Side-chain replacements in a minibinder against a bacterial TIGR04076 family protein

The surface that the binder covered on this bacterial TIGR04076 family protein ran from the N-terminal helix, across a hydrophobic patch of methionine, proline and phenylalanine, to a loop near the C-terminus, with charged residues along its edge. The binder, 94 residues long, laid its second and third helices across it. All structures here were computer models, and every effect on binding was predicted from them rather than measured.

Target sequence: MEFSEEKVKAISQARGMKPVRVTLVEKIGVCPHEVGDNFLYHHPMFTPQGVCGVAAHSMMPFVQRSADGVPSWEKDNPAIYLIHCPSKKGTIWRIERAE

Starting binder sequence: GLTEAEWDKLIEDAREQFEESLDEINELMEENPEYKEFIEAWKEMLTRAYNSAVEFIEDNEDNGPSIDAIRMAEALKYFMPETVEDLKFLIKLN

Folding the sequences together gives this model.
Amino acid sequence: MEFSEEKVKAISQARGMKPVRVTLVEKIGVCPHEVGDNFLYHHPMFTPQGVCGVAAHSMMPFVQRSADGVPSWEKDNPAIYLIHCPSKKGTIWRIERAE
Amino acid sequence: GLTEAEWDKLIEDAREQFEESLDEINELMEENPEYKEFIEAWKEMLTRAYNSAVEFIEDNEDNGPSIDAIRMAEALKYFMPETVEDLKFLIKLN
Repeated sequence: MEFSEEKVKAISQARGMKPVRVTLVEKIGVCPHEVGDNFLYHHPMFTPQGVCGVAAHSMMPFVQRSADGVPSWEKDNPAIYLIHCPSKKGTIWRIERAE
Repeated sequence: GLTEAEWDKLIEDAREQFEESLDEINELMEENPEYKEFIEAWKEMLTRAYNSAVEFIEDNEDNGPSIDAIRMAEALKYFMPETVEDLKFLIKLN
């Protein structure tokens, strides 16, 4: 079974999922990304090129919820997840459905 | 903060769901040997996400706000069965 970008998009559409954008919004510790760097997921299990593996693995459950349209715990903005990358000092990522 | 029992429950619930999800994926692999390599890759990605999430929860027991661990545990328990359903859908699509 081969997964191209086109096939991944088709699967996501068939499942009623939306693409999800993850954006680095705060560096607390050392991170190879820069604030403002962003990546587009078409499916939670298919990590975009260039995302740090540690951040990618920790974000997958929230990417799934976002793609499915499940409200976040952000009272003032339930369309957005703010997730701390697992590290001692870490980073904060914004996870939200893309248009 | 959470009590020790509440922390143990977060981890135990996640582990139980993970094992259940692995059992389902392994059954799908047996039923669909032509997709074995792909299903193995799917299983590995779920396992990496699970391990990362548990590490986060355990780290927050010692160092971080317990609300972040609760949110991770809830998201993980949603994610794992959904990834199994996604795998079933992908197999059917082909």

Each candidate carried a pair of replacements made on the reference, meaning the best design so far, and was judged against it. The starting binder was the first reference, and replacements were carried forward only when a candidate improved on the reference.

Consider first valine in place of Trp42 and tyrosine in place of Ala49, which were predicted to worsen binding greatly. In the reference, binder Trp42 lay against target His43, Met45 and Phe46, and Ala49 against target Met60. The candidate could not be placed reliably on the target, so it had no contacts to read. Losing a broad ring and crowding a small site were both plausible causes.

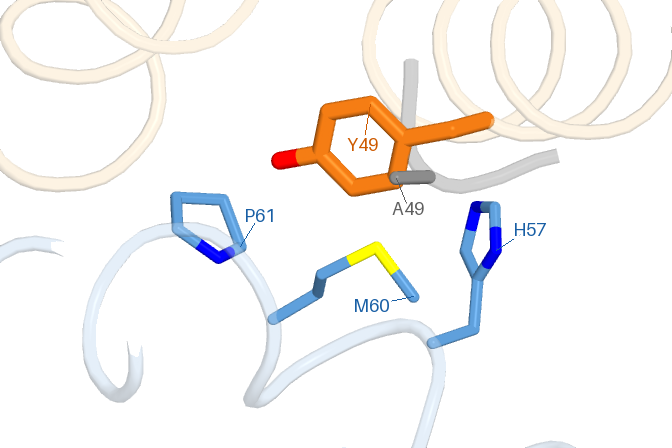
Tyrosine in place of Ala49 near target His57, Met60 and Pro61, with the old side chain gray, the new one orange and target residues blue. These views use one predicted model apiece and draw its polar contacts as dashes; the text counts only contacts that most of the models share.

Valine in place of Ala75 with aspartate in place of Glu82 was predicted to preserve the reference's affinity. Valine kept the alanine's contacts with target Pro61 and Phe62 and also reached Arg65 and Trp73. The shorter aspartate lost the salt bridge to target Arg15 while staying near the like-charged Asp68, and binder Glu74 lost its bridge to target Arg65. Gains and losses may have cancelled.

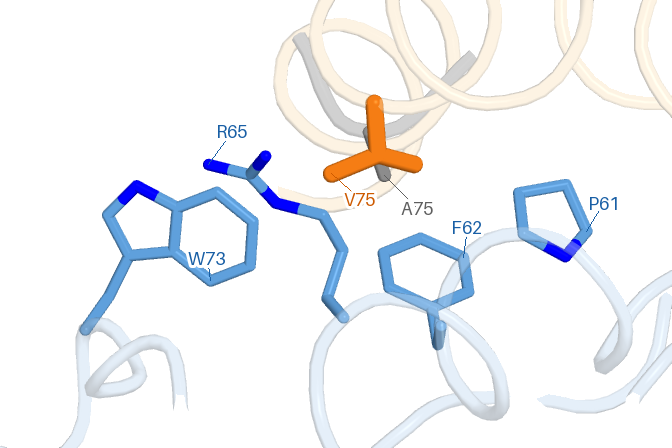
Valine in place of Ala75, with target Pro61, Phe62, Arg65 and Trp73.

For the candidate with isoleucine in place of Met72 and tryptophan in place of Ala75, binding was expected to be far weaker. Both original side chains had rested on target Phe62, and the alanine on Pro61 as well. No dependable model of the complex emerged. An indole probably could not fit where a methyl group had sat, though the isoleucine may have contributed.

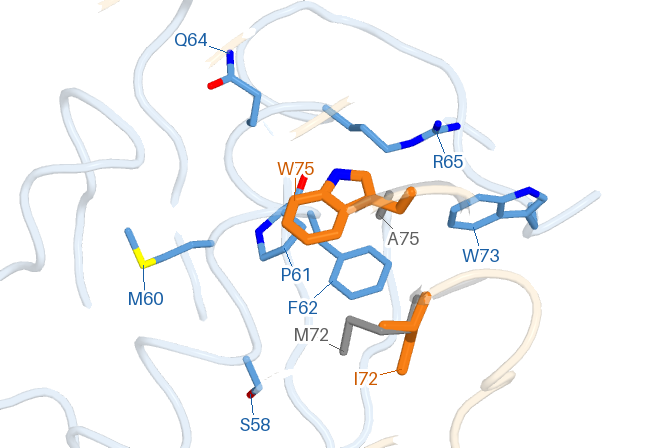
Tryptophan in place of Ala75 and isoleucine in place of Met72, overlaid on the reference pose near target Pro61, Phe62, Arg65 and Trp73.

Phenylalanine in place of Tyr78 and tyrosine in place of Glu82 left predicted binding about where it was. Binder Tyr78 had touched target Gln64, Arg65, Asp68 and Val70 and hydrogen-bonded to Asp68; phenylalanine, lacking the hydroxyl, kept only Arg65. The new Tyr82 exchanged the salt bridge to target Arg15 for a backbone hydrogen bond and lay against Arg15, Gln64 and Asp68, perhaps covering what position 78 had given up.

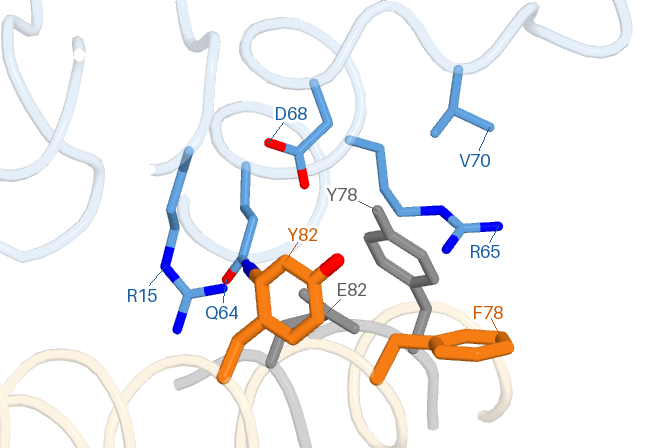
Tyrosine in place of Glu82 and phenylalanine in place of Tyr78, with target Arg15, Gln64, Arg65, Asp68 and Val70.

Compared with the reference, serine in place of Trp42 with asparagine in place of Tyr78 was predicted to reduce affinity. Serine only grazed target Met45, leaving His43 and Phe46 behind, and asparagine scarcely reached target Gln64 and Arg65. Binder Ala75 also slipped off target Pro61. Small polar groups presumably could not bury the surface that the rings had covered.

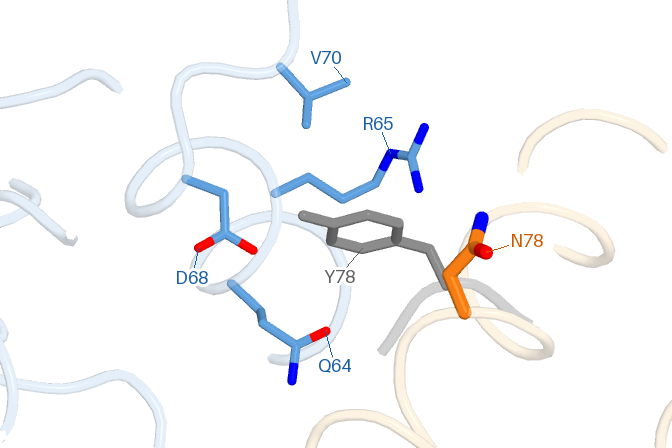
Asparagine in place of Tyr78, with target Gln64, Arg65, Asp68 and Val70.

With tryptophan in place of Phe38 and glutamate in place of Asp86, binding was expected to be weaker than the reference's. Tryptophan met target Met1 and Phe3 as before, and glutamate kept the bonds to target Arg15 and His43 while adding Met45. Those contacts did not explain the decline. Losses elsewhere, including the salt bridge from binder Glu74 to target Arg65, were doubtful causes, since that bridge had already been lost once without a net penalty.

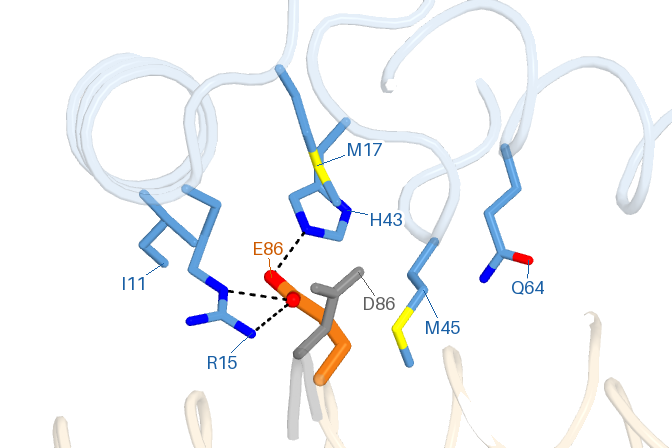
Glutamate in place of Asp86, with target Arg15, His43 and Met45.

Consider next valine in place of Ala49 and tyrosine in place of Phe56, which improved predicted binding. Valine extended the alanine's contact with target Met60 to Pro61, a modest gain in bulk that seemed to suit this nonpolar patch. Phe56 had leaned on target His84 and Pro86; tyrosine hydrogen-bonded to the His84 backbone and touched Pro86 and Ser87. Binder Asp59 and Asn63 also reached target Ser87 and Lys88, respectively. Neither replacement could be credited alone, and both passed into the new reference.

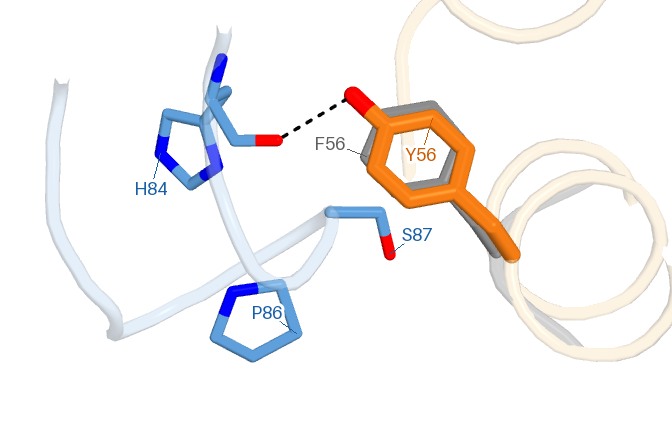
Tyrosine in place of Phe56, with target His84, Pro86 and Ser87.

Threonine in place of Tyr56 with tyrosine in place of Ala75 was predicted to reduce affinity sharply. Threonine lost the hydrogen bond to target His84 and merely brushed Pro86, and the neighbouring contacts with target Ser87 and Lys88 went too. Tyr75 touched target Phe62, Arg65 and Tyr81 but no longer Pro61. One side chain was probably too short for its loop and the other too large for its site.

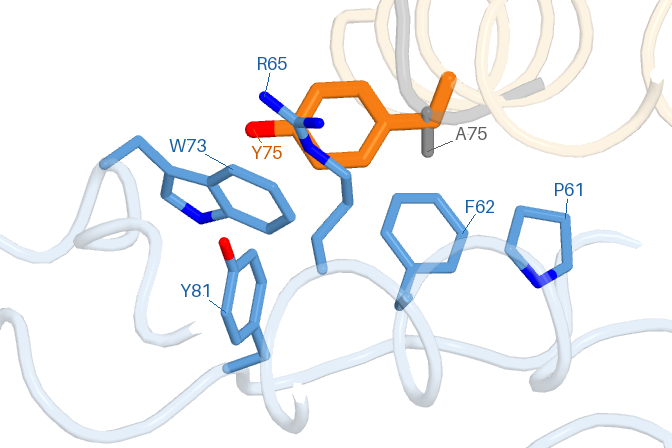
Tyrosine in place of Ala75, with target Pro61, Phe62, Arg65 and Tyr81.

For leucine in place of Met45 and asparagine in place of Arg71, expected binding was on par with the reference's. Leucine covered target Met45 and Met60 just as the binder's methionine had, in keeping with their similar size and hydrophobicity. Asparagine stayed against target Trp73 but lacked the arginine's salt bridge to target Glu74, which suggested that the bridge was worth little.

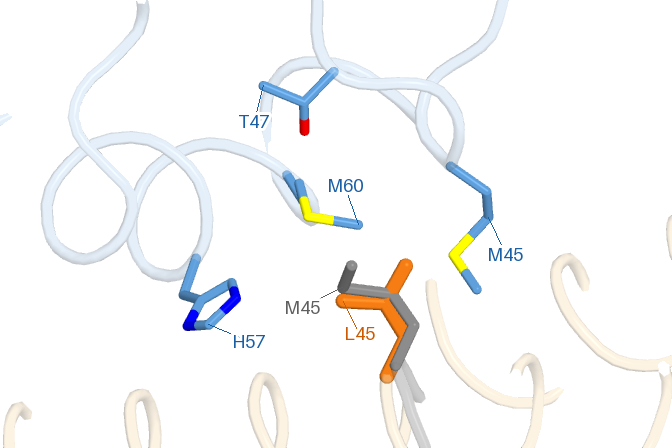
Leucine in place of binder Met45, with target Met45, Thr47, His57 and Met60.

Lysine in place of Glu82 and isoleucine in place of Leu90 improved computed binding. Glu82 had paired with target Arg15 at the price of sitting near the negative Asp68. Lysine gave up Arg15 and formed a salt bridge with Asp68, still touching target Gln64. Isoleucine met target Phe3 and Ile11 as leucine had. Turning repulsion into attraction looked the likelier explanation, although it was not tested alone. This candidate became the reference.

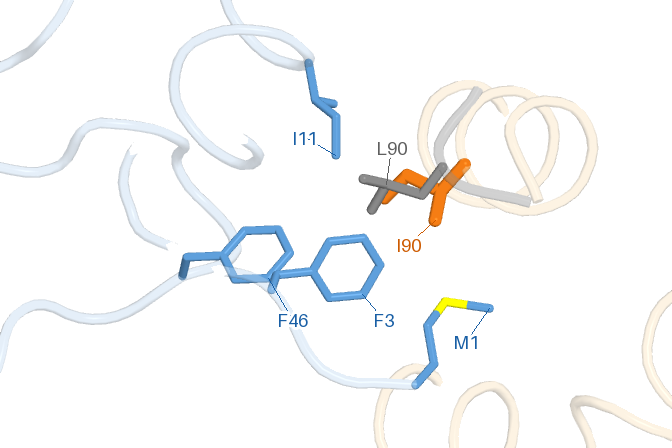
Isoleucine in place of Leu90, with target Met1, Phe3, Ile11 and Phe46.

Against that reference, glutamate in place of Trp42 with tyrosine in place of Arg48 was predicted to lower affinity. Tyrosine kept the arginine's contact with target His57. Glutamate held target Met45 but lost Phe46, and binder Met45, Phe79 and Thr83 all came away from target Met45. As with valine and serine, removing the tryptophan accompanied a decline, suggesting that its ring helped organize this hydrophobic cluster.

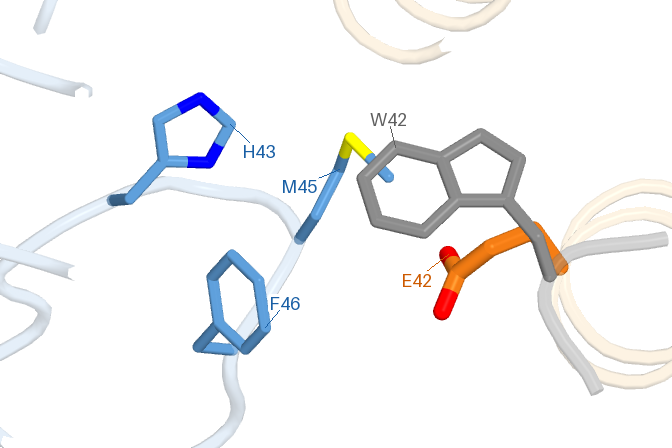
Glutamate in place of Trp42, with target His43, Met45 and Phe46.

The candidate with tyrosine in place of Arg71 and glutamate in place of Asp86 was expected to bind about as well as the reference. Tyrosine retained target Trp73 without the bridge to target Glu74. Glutamate preserved the aspartate's bonds to target Arg15 and His43 and spread onto Met17 and Met45. Either acid seemed to serve, which cast some suspicion on Trp38 in the earlier pairing, though the reference had since changed.

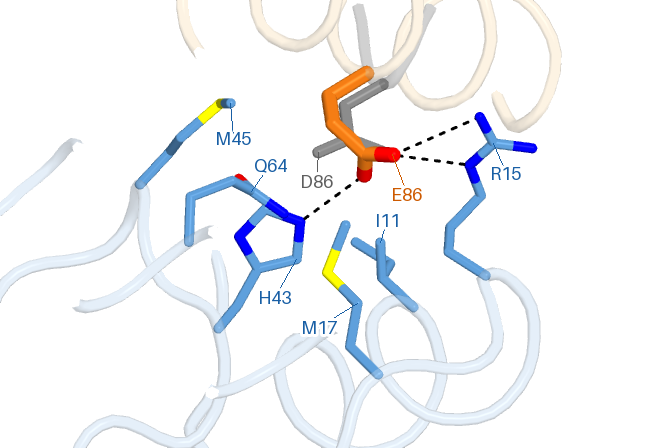
Glutamate in place of Asp86, with target Arg15, Met17, His43 and Met45.

Take threonine in place of Met45 and glutamine in place of Lys82, which worsened modelled binding. The short threonine touched target Met45 but no longer Met60. Neutral glutamine stayed beside target Gln64 and lost the salt bridge to Asp68. Either the thinner hydrophobic contact or the missing charge could have been responsible.

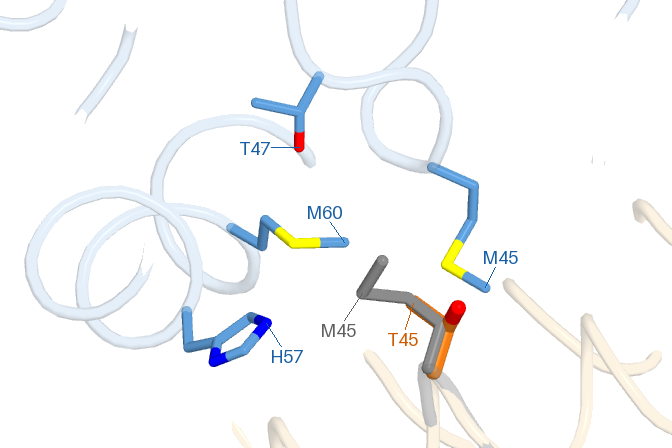
Threonine in place of binder Met45, with target Met45, Thr47, His57 and Met60.

Threonine in place of Met45, now with asparagine in place of Arg48, was predicted to preserve affinity. Here threonine reached both target Met45 and Met60, and asparagine took over the contact with target His57. Since threonine could be tolerated, the preceding decline pointed toward the loss of Lys82, with the caveat that threonine sat differently in the two models.

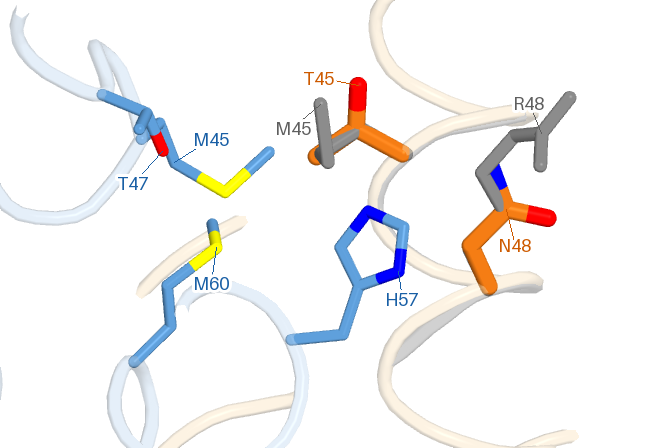
Threonine in place of binder Met45 and asparagine in place of Arg48, with target Met45, His57 and Met60.

For glutamate in place of Asn63 and glutamine in place of Arg71, binding was expected to roughly match the reference's. Glutamate, like the asparagine, only skimmed target Lys88 and formed no salt bridge despite the opposite charge. Glutamine remained on target Trp73 and let go of target Glu74. Charges at the rim of an interface are often screened by water, which may explain the indifference.

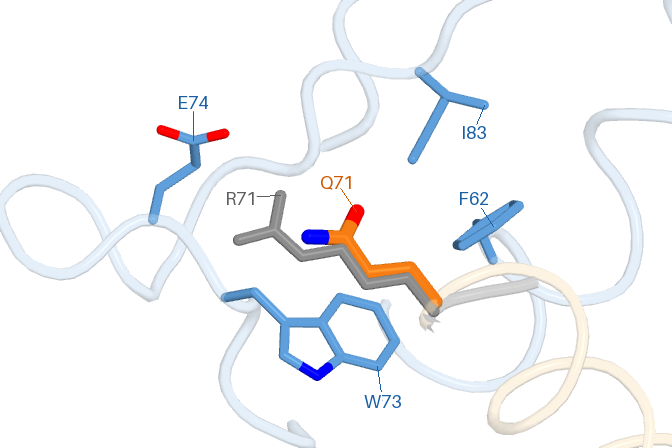
Glutamine in place of Arg71, with target Phe62, Trp73, Glu74 and Ile83.

Leucine in place of Met29, together with glutamine in place of Arg71, left predicted binding essentially alone. Position 29, in the binder's first helix, made no lasting contact with the target as either residue. Glutamine again kept target Trp73 and dropped the salt bridge, giving the clearest sign that the arginine's charge was dispensable.

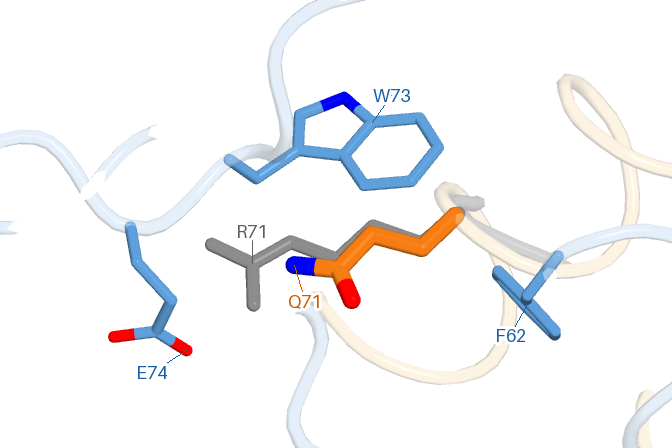
Glutamine in place of Arg71, with target Phe62, Trp73 and Glu74.

Aspartate in place of Asn63 with glutamate in place of Ala75 was predicted to reduce affinity greatly. Aspartate lost the faint contact with target Lys88. Glutamate kept target Phe62 and gained a salt bridge to Arg65 but left Pro61. Meanwhile, binder Tyr78 no longer rested on target Gln64 and Asp68, nor binder Glu74 on target Trp73. The new bridge apparently could not pay for putting a long, charged side chain into a tight nonpolar site.

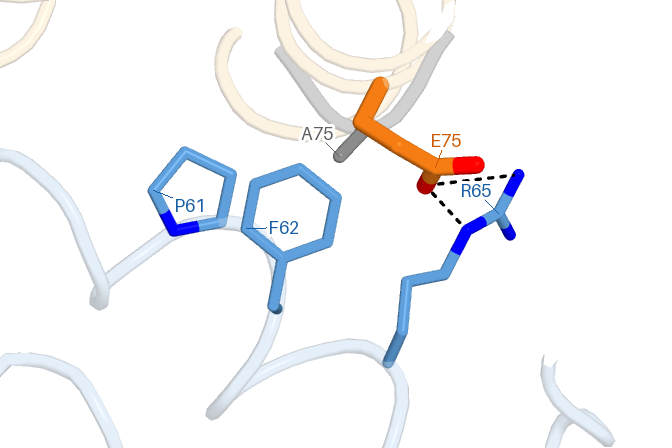
Glutamate in place of Ala75, with target Pro61, Phe62 and Arg65.

With tyrosine in place of Ser52 and tyrosine in place of Asn94, expected binding was level with the reference's. Serine had hardly reached the target, whereas Tyr52 lay against its Val54 and His57. At the binder's C-terminus, Tyr94 touched target Met1, Phe3 and Lys7 but lost the asparagine's hydrogen bond to Lys7. That loss may have offset the added contact.

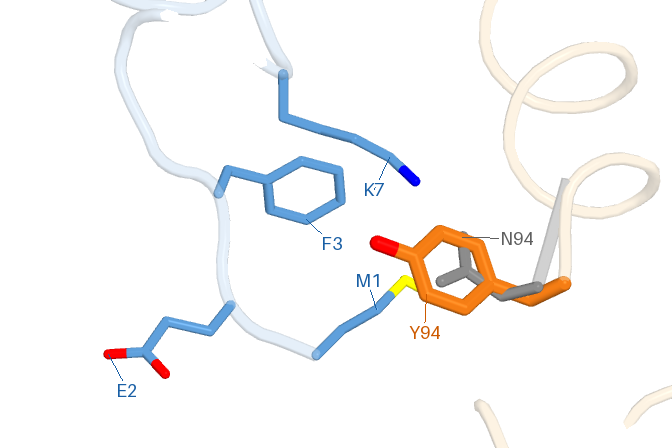
Tyrosine in place of Asn94, with target Met1, Glu2, Phe3 and Lys7.

The best design overall therefore carried valine in place of Ala49, tyrosine in place of Phe56, lysine in place of Glu82 and isoleucine in place of Leu90. It was predicted to bind far better than the starting binder, and its interface was modelled with confidence.

Final binder sequence: GLTEAEWDKLIEDAREQFEESLDEINELMEENPEYKEFIEAWKEMLTRVYNSAVEYIEDNEDNGPSIDAIRMAEALKYFMPKTVEDLKFIIKLN

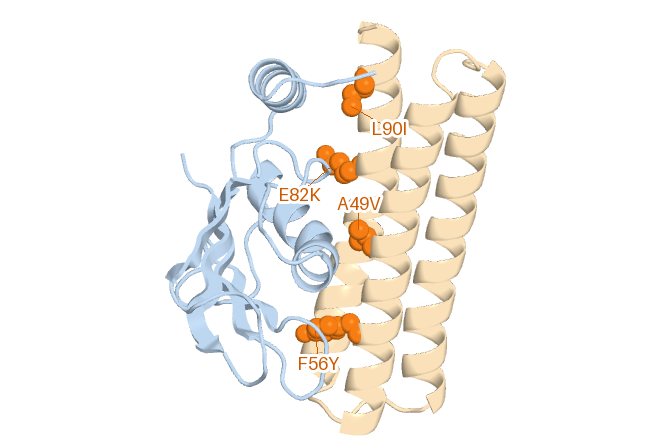
The whole final complex, with the target pale blue, the binder pale orange and the side chains that differ from the start as orange spheres.

For this target, the predictions favored a hydrophobic centre with side chains of carefully matched size. That meant a large ring at binder position 42 against target Met45 and Phe46, valine at 49 against target Met60 and Pro61, and alanine, or at most valine, at 75 against target Pro61 and Phe62. Binder Phe79 sat amid this patch, and Phe89 and Ile90 covered the target's N-terminal region, though neither phenylalanine was varied.

Around that centre, the favored design offered tyrosine at 56 to the backbone of target His84, tyrosine at 78 and lysine at 82 to target Asp68, and an acid at 86 to target Arg15 and His43. Binder positions 45, 48 and especially 71 tolerated other side chains. Allowing for the fact that replacements always came in pairs, the predictions argued against bulk or negative charge at 75, a large ring at 49, and trading the aromatics at 42, 56 and 78 for smaller residues.